The binder covers a patch of short helical segments and connecting loops on an acyl carrier protein from Flavobacteriaceae. It is a nanobody (VHH), with variable loops called CDR1, CDR2 and CDR3.

Target sequence: MPEKNIQEIIQASFTKILGHDDFELKNETTAKDIDGWDSITHMMIINDIEEKLGIKFKLMDLMGLKNIEDLNHIISSKLG

Starting nanobody: QVQLQESGGGLVQAGGSLRLSCKASGIISSDFSMTWYRQAPGKERELVALIYGLNLTETVDSVKGRFTISRDNVQNTVYLEMNNLKPEDTAVYYCNAKLLMSDVDYWGQGTQVTVSS

Backbone model:
Amino acid sequence: MPEKNIQEIIQASFTKILGHDDFELKNETTAKDIDGWDSITHMMIINDIEEKLGIKFKLMDLMGLKNIEDLNHIISSKLG
Amino acid sequence: QVQLQESGGGLVQAGGSLRLSCKASGIISSDFSMTWYRQAPGKERELVALIYGLNLTETVDSVKGRFTISRDNVQNTVYLEMNNLKPEDTAVYYCNAKLLMSDVDYWGQGTQVTVSS
């Protein structure tokens, strides 16, 4: 897809669901680094990414993710 | 001081049923992704079923329709109900608690399930 900017889309999903932009999505960023990112908002962010990118995650794909780098990898693999 | 204590394993005939329990202490299990893994002799440990968030669950295809994962938040315990057991289900079953989007996780010591034909 020539217009996709995966990182910008991910950033928009986090900002939308968390209601703030006081964070940076570095490769090593984890849930403890971002205010408001908990188990509930995590799934809301994931669902919003699925809608924006037209992809679907298996719950098992999500269980191995430790940080943003892992999230980026699984998103890339789903987009082909 | 975090402990995950598995129980409910044993020897069972093919076609039988078992209910595994994973009692958590030192954590609140509803704050974690709770997962059952198994490891058969000579094989790598594999994910079997998980429960996440309020009641989101998933099972691997090889046990879908036979195994059900559930959680009792009052007892701080996760269950794996295993029905229509097959010899290939023979393994040590492990409980894992993982804090999402982090590398914090805890493991139990495992409980043996042996299914005879």

Every structure and binding effect described here is computed, and none is measured. Residues are numbered sequentially along each chain, not by an antibody scheme. Each mutant is made from the running best and compared with it.

What happens when L100F puts an aromatic ring into CDR3 of the starting nanobody?

Prediction: The mutant ranks better and becomes the running best. The starting design has no reliably modelled pose, so the leucine's contacts are unknown. Binder F100 rests against target A31, W37, D38, S39 and H42. A broad, flat ring probably fits this partly aromatic patch better than a branched side chain does.

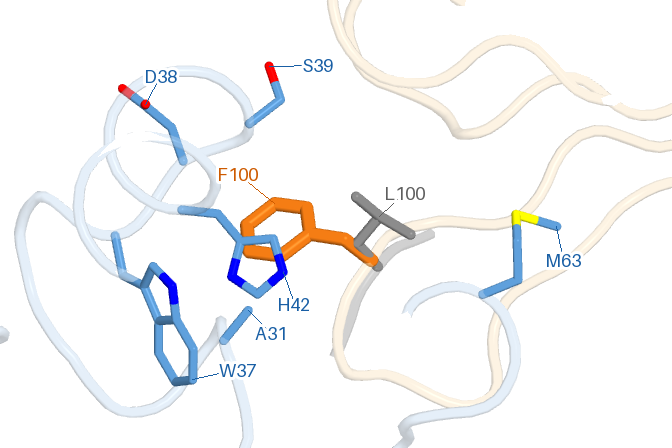
L100F is shown with the old side chain in gray, the new in orange, and target A31, W37, D38, S39, H42 and M63 in blue. Dashes in these pictures mark polar contacts in a single prediction; the discussion ignores those that don't recur across predictions.

How does S102Y, a large aromatic in place of a small CDR3 side chain, fare?

Prediction: It ranks worse, and serine stays. Binder S102 makes a main-chain hydrogen bond with the backbone of target K66, whereas the mutant cannot be placed with confidence. Tyrosine has the same backbone groups, so its bulk may be what keeps the chains from pairing.

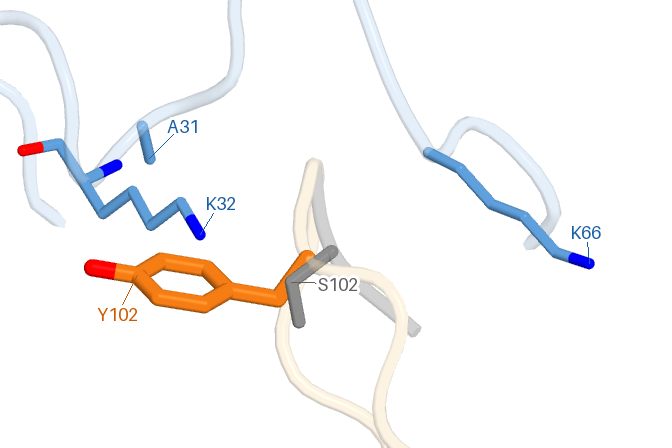
S102Y is shown beside target A31, K32 and K66.

What follows from M101L, which exchanges one hydrophobic CDR3 residue for another?

Prediction: The result is a predicted loss, so methionine is kept. Binder M101 lies among target A31, W37, H42, L65, N67 and I68, while its backbone hydrogen-bonds to those of A31 and L65. With leucine, the pose becomes uncertain. This pocket seems to need methionine's reach and flexibility as well as its hydrophobicity.

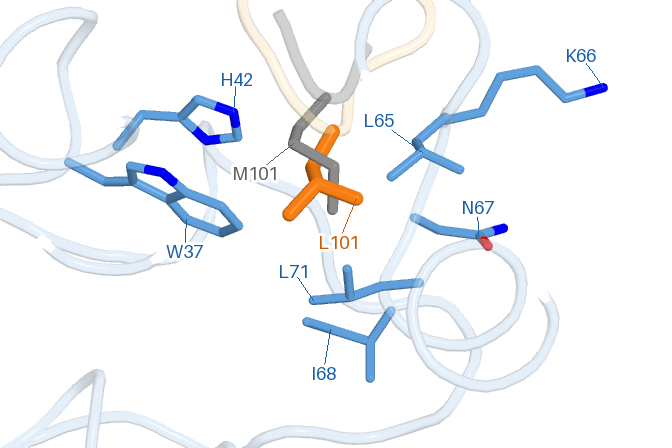
M101L appears among target W37, H42, L65, K66, N67, I68 and L71.

What does M101E, an acid at the same position, do?

Prediction: It ranks far worse and is dropped. Methionine's pocket contacts and backbone bonds give way to a complex with no dependable pose. Glutamate would bring a charge into largely nonpolar surroundings, and the cost of stripping away its water plausibly explains why it fares so poorly.

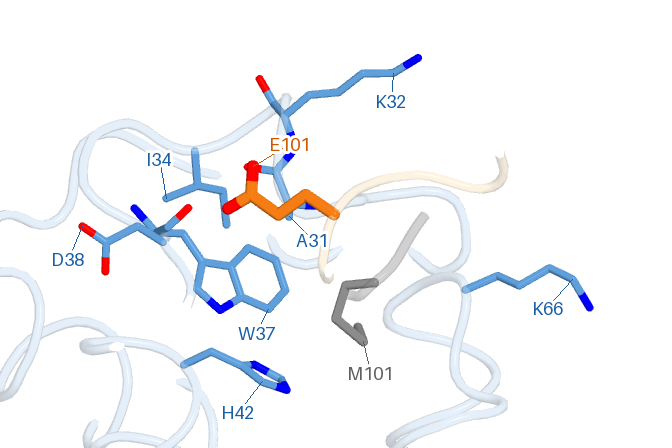
M101E is laid onto the earlier design's pose, with target A31, K32, I34, W37, D38, H42 and K66.

How does the smaller, more polar ring of F100H compare in CDR3?

Prediction: It ranks about the same, and phenylalanine stays. Binder H100 still touches target A31, W37, D38 and H42, loses S39, and adds a hydrogen bond to the W37 backbone. Binder Y52 gives up its hydrogen bond to target H42 and its contact with L62, while binder Y52, K98 and M101 pick up target S39, M63 and L71, respectively. Either ring appears able to fill this site.

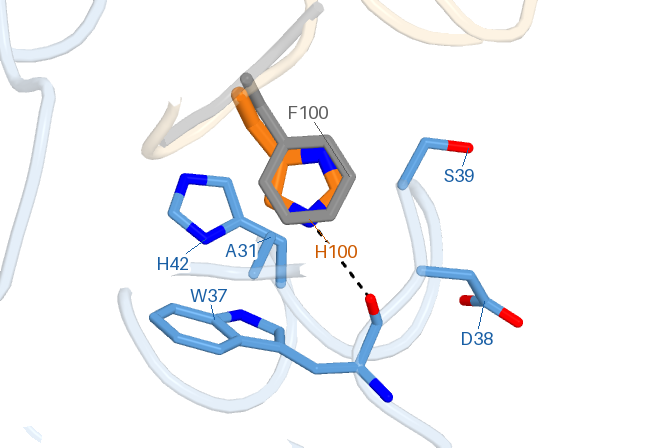
F100H is shown against target A31, W37, D38, S39 and H42.

What is the effect of S33R, a long, positively charged side chain in CDR1?

Prediction: The mutant is predicted to bind worse and is set aside. Binder S33 only grazes target M63, yet arginine leaves the nanobody without a reliable placement. A position that contributes little may still have no room for a large, charged replacement.

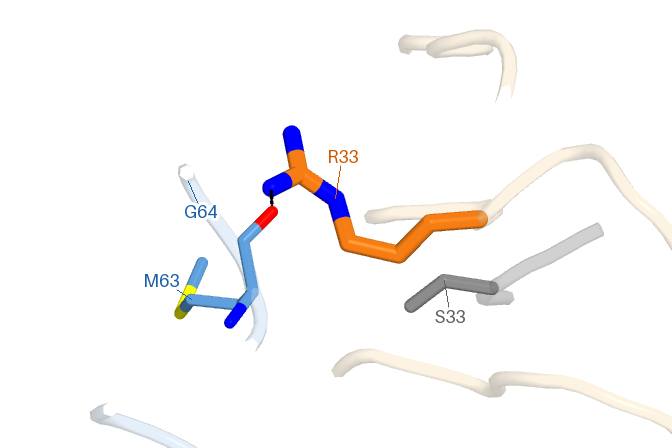
S33R is shown near target M63 and G64.

How does the design respond to D31F, which replaces a CDR1 acid with an aromatic?

Prediction: The ranking is essentially unchanged, so aspartate remains. Binder D31 brushes target S39, whereas F31 leans on target A31 and K32. Binder Y52, M101 and D103 gain contact with target M63, L71 and K66, respectively. However, binder E58 loses its hydrogen bonds to the backbone of target L59 and M60, along with its packing against L59. These changes may offset each other.

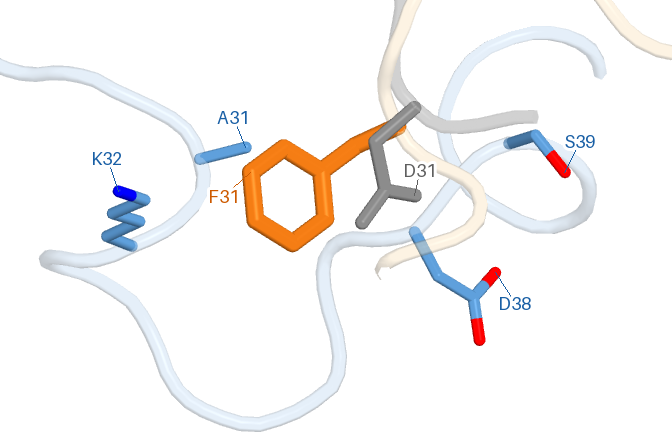
D31F is shown with the old binder laid onto the new pose, near target A31, K32, D38 and S39.

What comes of S102V, a compact, branched side chain in CDR3?

Prediction: It brings a predicted loss, and serine is again retained. The backbone pairing of binder S102 with target K66 is replaced by an uncertain pose. Valine and tyrosine are both larger and more hydrophobic than serine, which suggests that a small, polar residue suits this close approach.

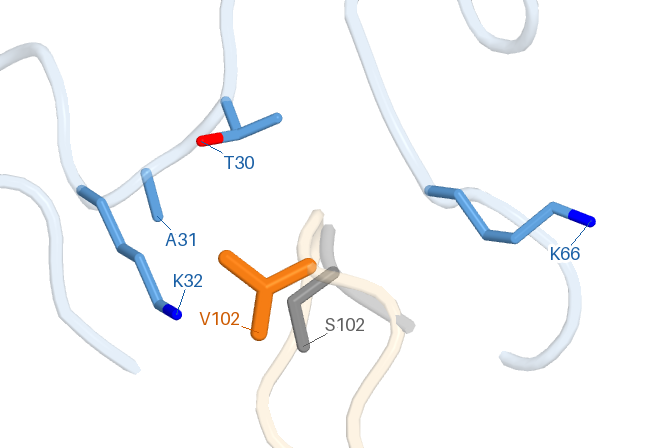
S102V appears beside target T30, A31, K32 and K66.

What happens when L50I moves a side-chain branch in CDR2?

Prediction: The mutant ranks level with the running best, which keeps leucine. Both residues lie against target L59, M60 and M63. Binder K98 gains contact with target M63, and binder D103 with target K66, while binder Y52 loses its hydrogen bond to target H42 and its contact with L62. This hydrophobic patch seems to accept either shape.

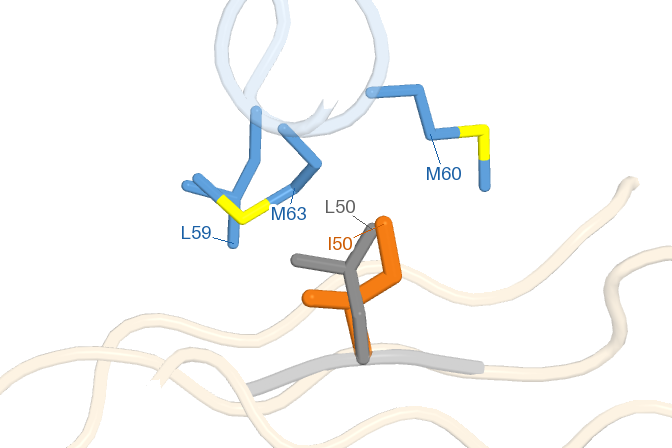
L50I is shown against target L59, M60 and M63.

How does L50H, a polar ring at that position, fare?

Prediction: It ranks worse and is not kept. Where leucine covers target L59, M60 and M63, histidine yields no trustworthy pose. Since isoleucine is tolerated, polarity is a likely cause: these greasy side chains offer poor partners for histidine's nitrogens.

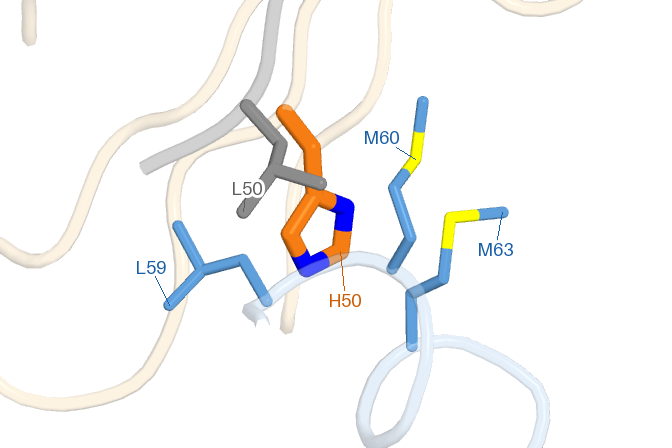
L50H appears with target L59, M60 and M63.

What does shortening a CDR2 acid with E58D do?

Prediction: The ranking holds steady, and glutamate stays. Binder E58 lies against target L59 and M60 and hydrogen-bonds to their backbone, while the shorter D58 only just reaches L59. Those bonds apparently add little, perhaps because water can satisfy the same groups.

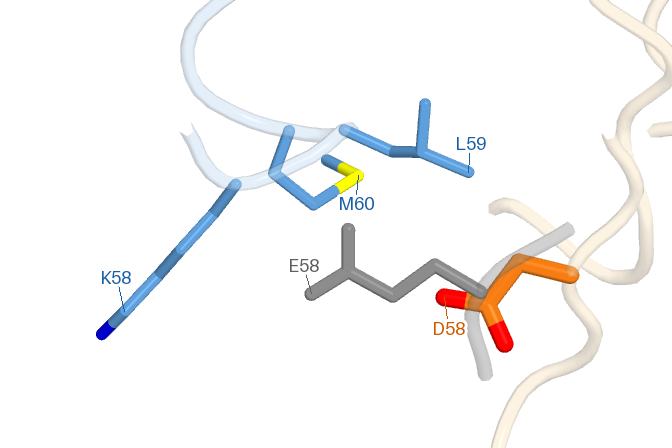
E58D is shown beside target K58, L59 and M60.

And what does E58W, a large aromatic in the same place, do?

Prediction: It also ranks about the same and is not carried forward. Binder W58 keeps contact with target L59 and M60 but lacks glutamate's hydrogen bonds. Together with the aspartate result, this suggests that neither size nor charge is tightly constrained here.

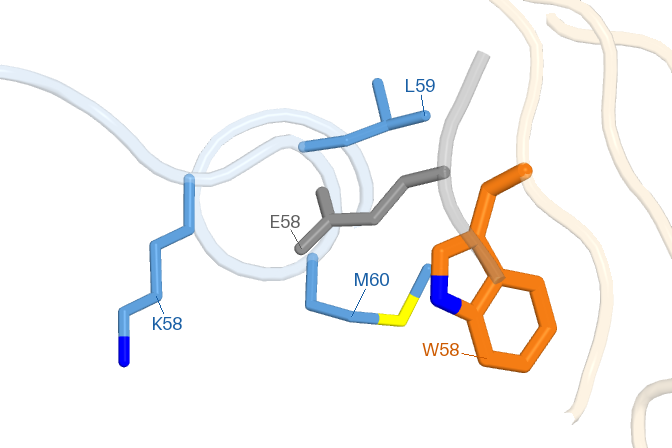
E58W appears next to target K58, L59 and M60.

What follows from reversing a CDR3 charge with K98D?

Prediction: This is a predicted gain, and K98D joins L100F in the running best. Binder K98 makes only glancing contact with target M63, whereas D98 hydrogen-bonds to the backbone of target G64. Binder E58 also gains contact with target K58, while binder Y52 loses its hydrogen bond to target H42 and its contact with L62. A short hydrogen-bond acceptor seems to suit this target loop better than a long, positive side chain.

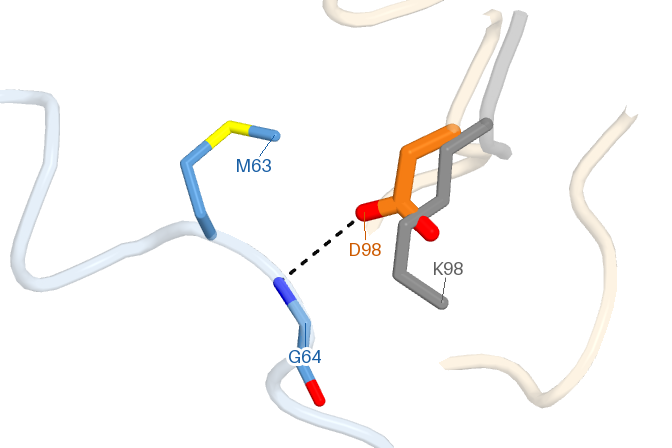
K98D is shown near target M63 and G64.

How does F100K, a flexible, charged side chain in CDR3, compare?

Prediction: The predicted loss is large, so phenylalanine stays. Binder F100 spans target A31, W37, D38, S39 and H42, but the lysine mutant has no convincing pose, despite the nearby negative charge of D38. With histidine tolerated and leucine ranking below phenylalanine, a flat ring looks like the useful feature.

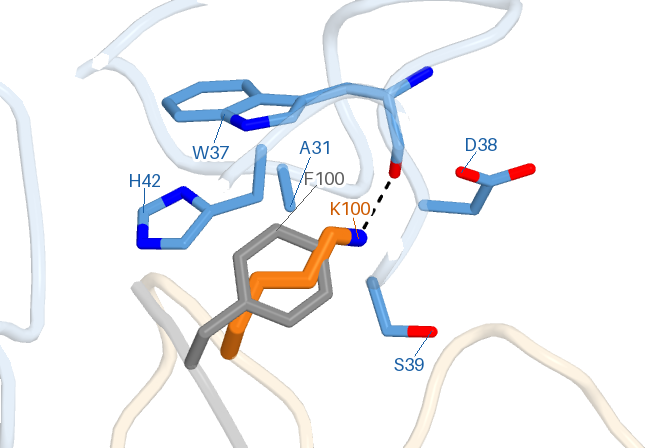
F100K is shown with target A31, W37, D38, S39 and H42.

What happens when D98I makes that CDR3 position hydrophobic?

Prediction: The mutant is predicted to bind worse, and aspartate is retained. The hydrogen bond from binder D98 to the target G64 backbone disappears, and I98 merely skims target M63. This supports the inference that aspartate makes a useful interaction of its own, beyond removing the lysine.

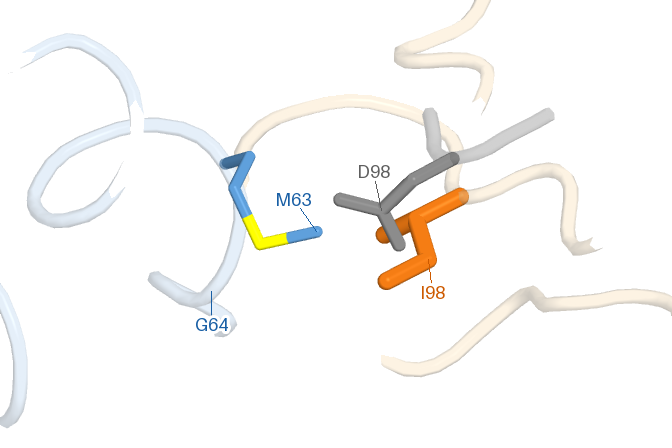
D98I appears near target M63 and G64.

What is the effect of G53L, which adds a hydrophobic side chain to CDR2?

Prediction: It ranks far better and becomes the running best. Binder G53 has no consistent contact with the target, while L53 sits against target S39, H42 and M43. Binder D31 now hydrogen-bonds to the side chain and backbone of target S39, and binder Y52 regains its bond to target H42. In exchange, binder L56, E58 and V60 lose contact with target M43, K58 and M60, respectively. Leucine probably fills unused space against this helix and may steady the neighboring polar contacts.

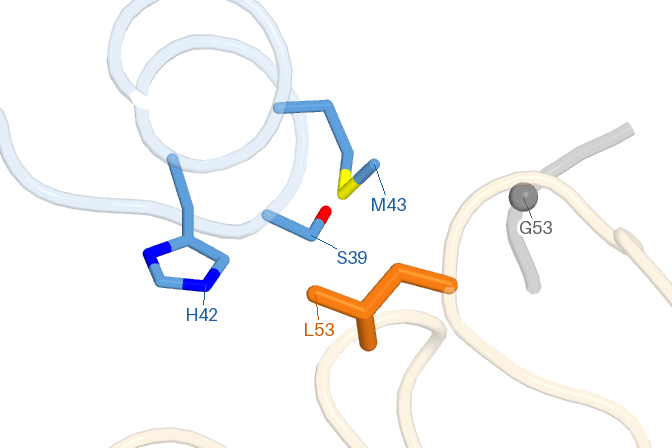
G53L is shown against target S39, H42 and M43.

What does T59S, which removes a methyl group in CDR2, do?

Prediction: There is no appreciable change in rank, and threonine stays. Binder T59 makes no lasting target contact, and S59 only brushes target M60. Binder T35 gains contact with target M63. The substituted position seems too peripheral for so small a change to matter.

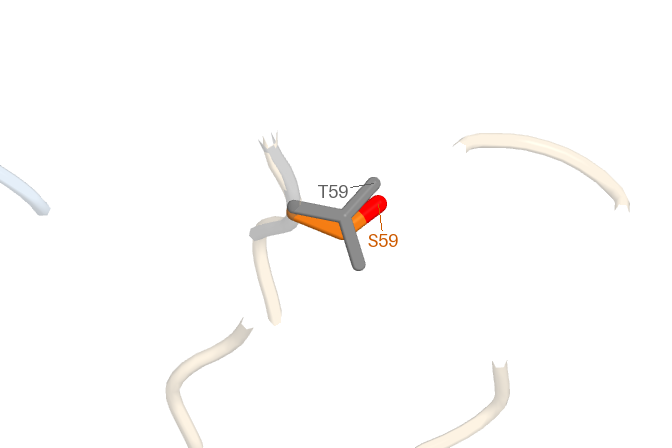
T59S is shown with no target residue close enough to draw.

The overall best design carries G53L, K98D and L100F. It ranks far better than the starting nanobody, and its interface is predicted with confidence.

Final nanobody: QVQLQESGGGLVQAGGSLRLSCKASGIISSDFSMTWYRQAPGKERELVALIYLLNLTETVDSVKGRFTISRDNVQNTVYLEMNNLKPEDTAVYYCNADLFMSDVDYWGQGTQVTVSS

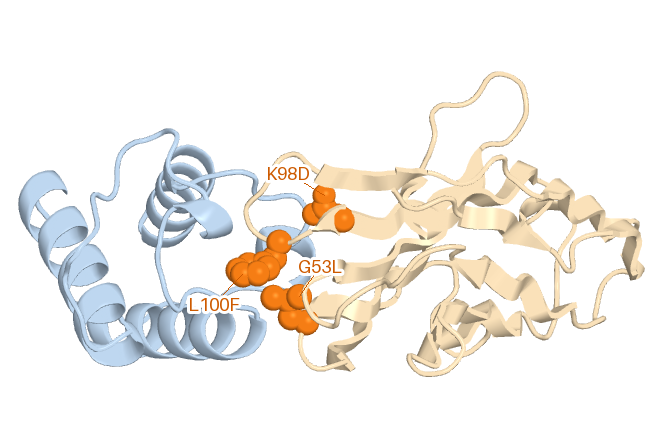
The whole final complex is shown with the target in pale blue, the binder in pale orange, and the side chains changed by G53L, K98D and L100F as orange spheres.

The predictions favor a binder that grips this target mainly through CDR3 and CDR2. In CDR3, they favor a ring at position 100 beside target W37 and H42, methionine at 101 in the pocket lined by target W37, L65 and I68, and a small serine at 102, where the backbones pair. Aspartate is the best residue tried at 98, probably because it can bond to the target G64 backbone.

In CDR2, they favor hydrophobic side chains: leucine or isoleucine at 50 against target L59 and M60, and leucine at 53 against target S39, H42 and M43. Binder Y52, L54, L56 and framework L47 extend this cover, and binder D31 bonds to target S39, though their individual contributions to the final design are untested. Binder positions 58 and 59 tolerate the substitutions tried. The choices to avoid in the binder, according to the predictions, are histidine at 50, arginine at 33, isoleucine at 98, leucine at 101, bulkier residues at 102 and, above all, charged side chains such as lysine at 100 or glutamate at 101.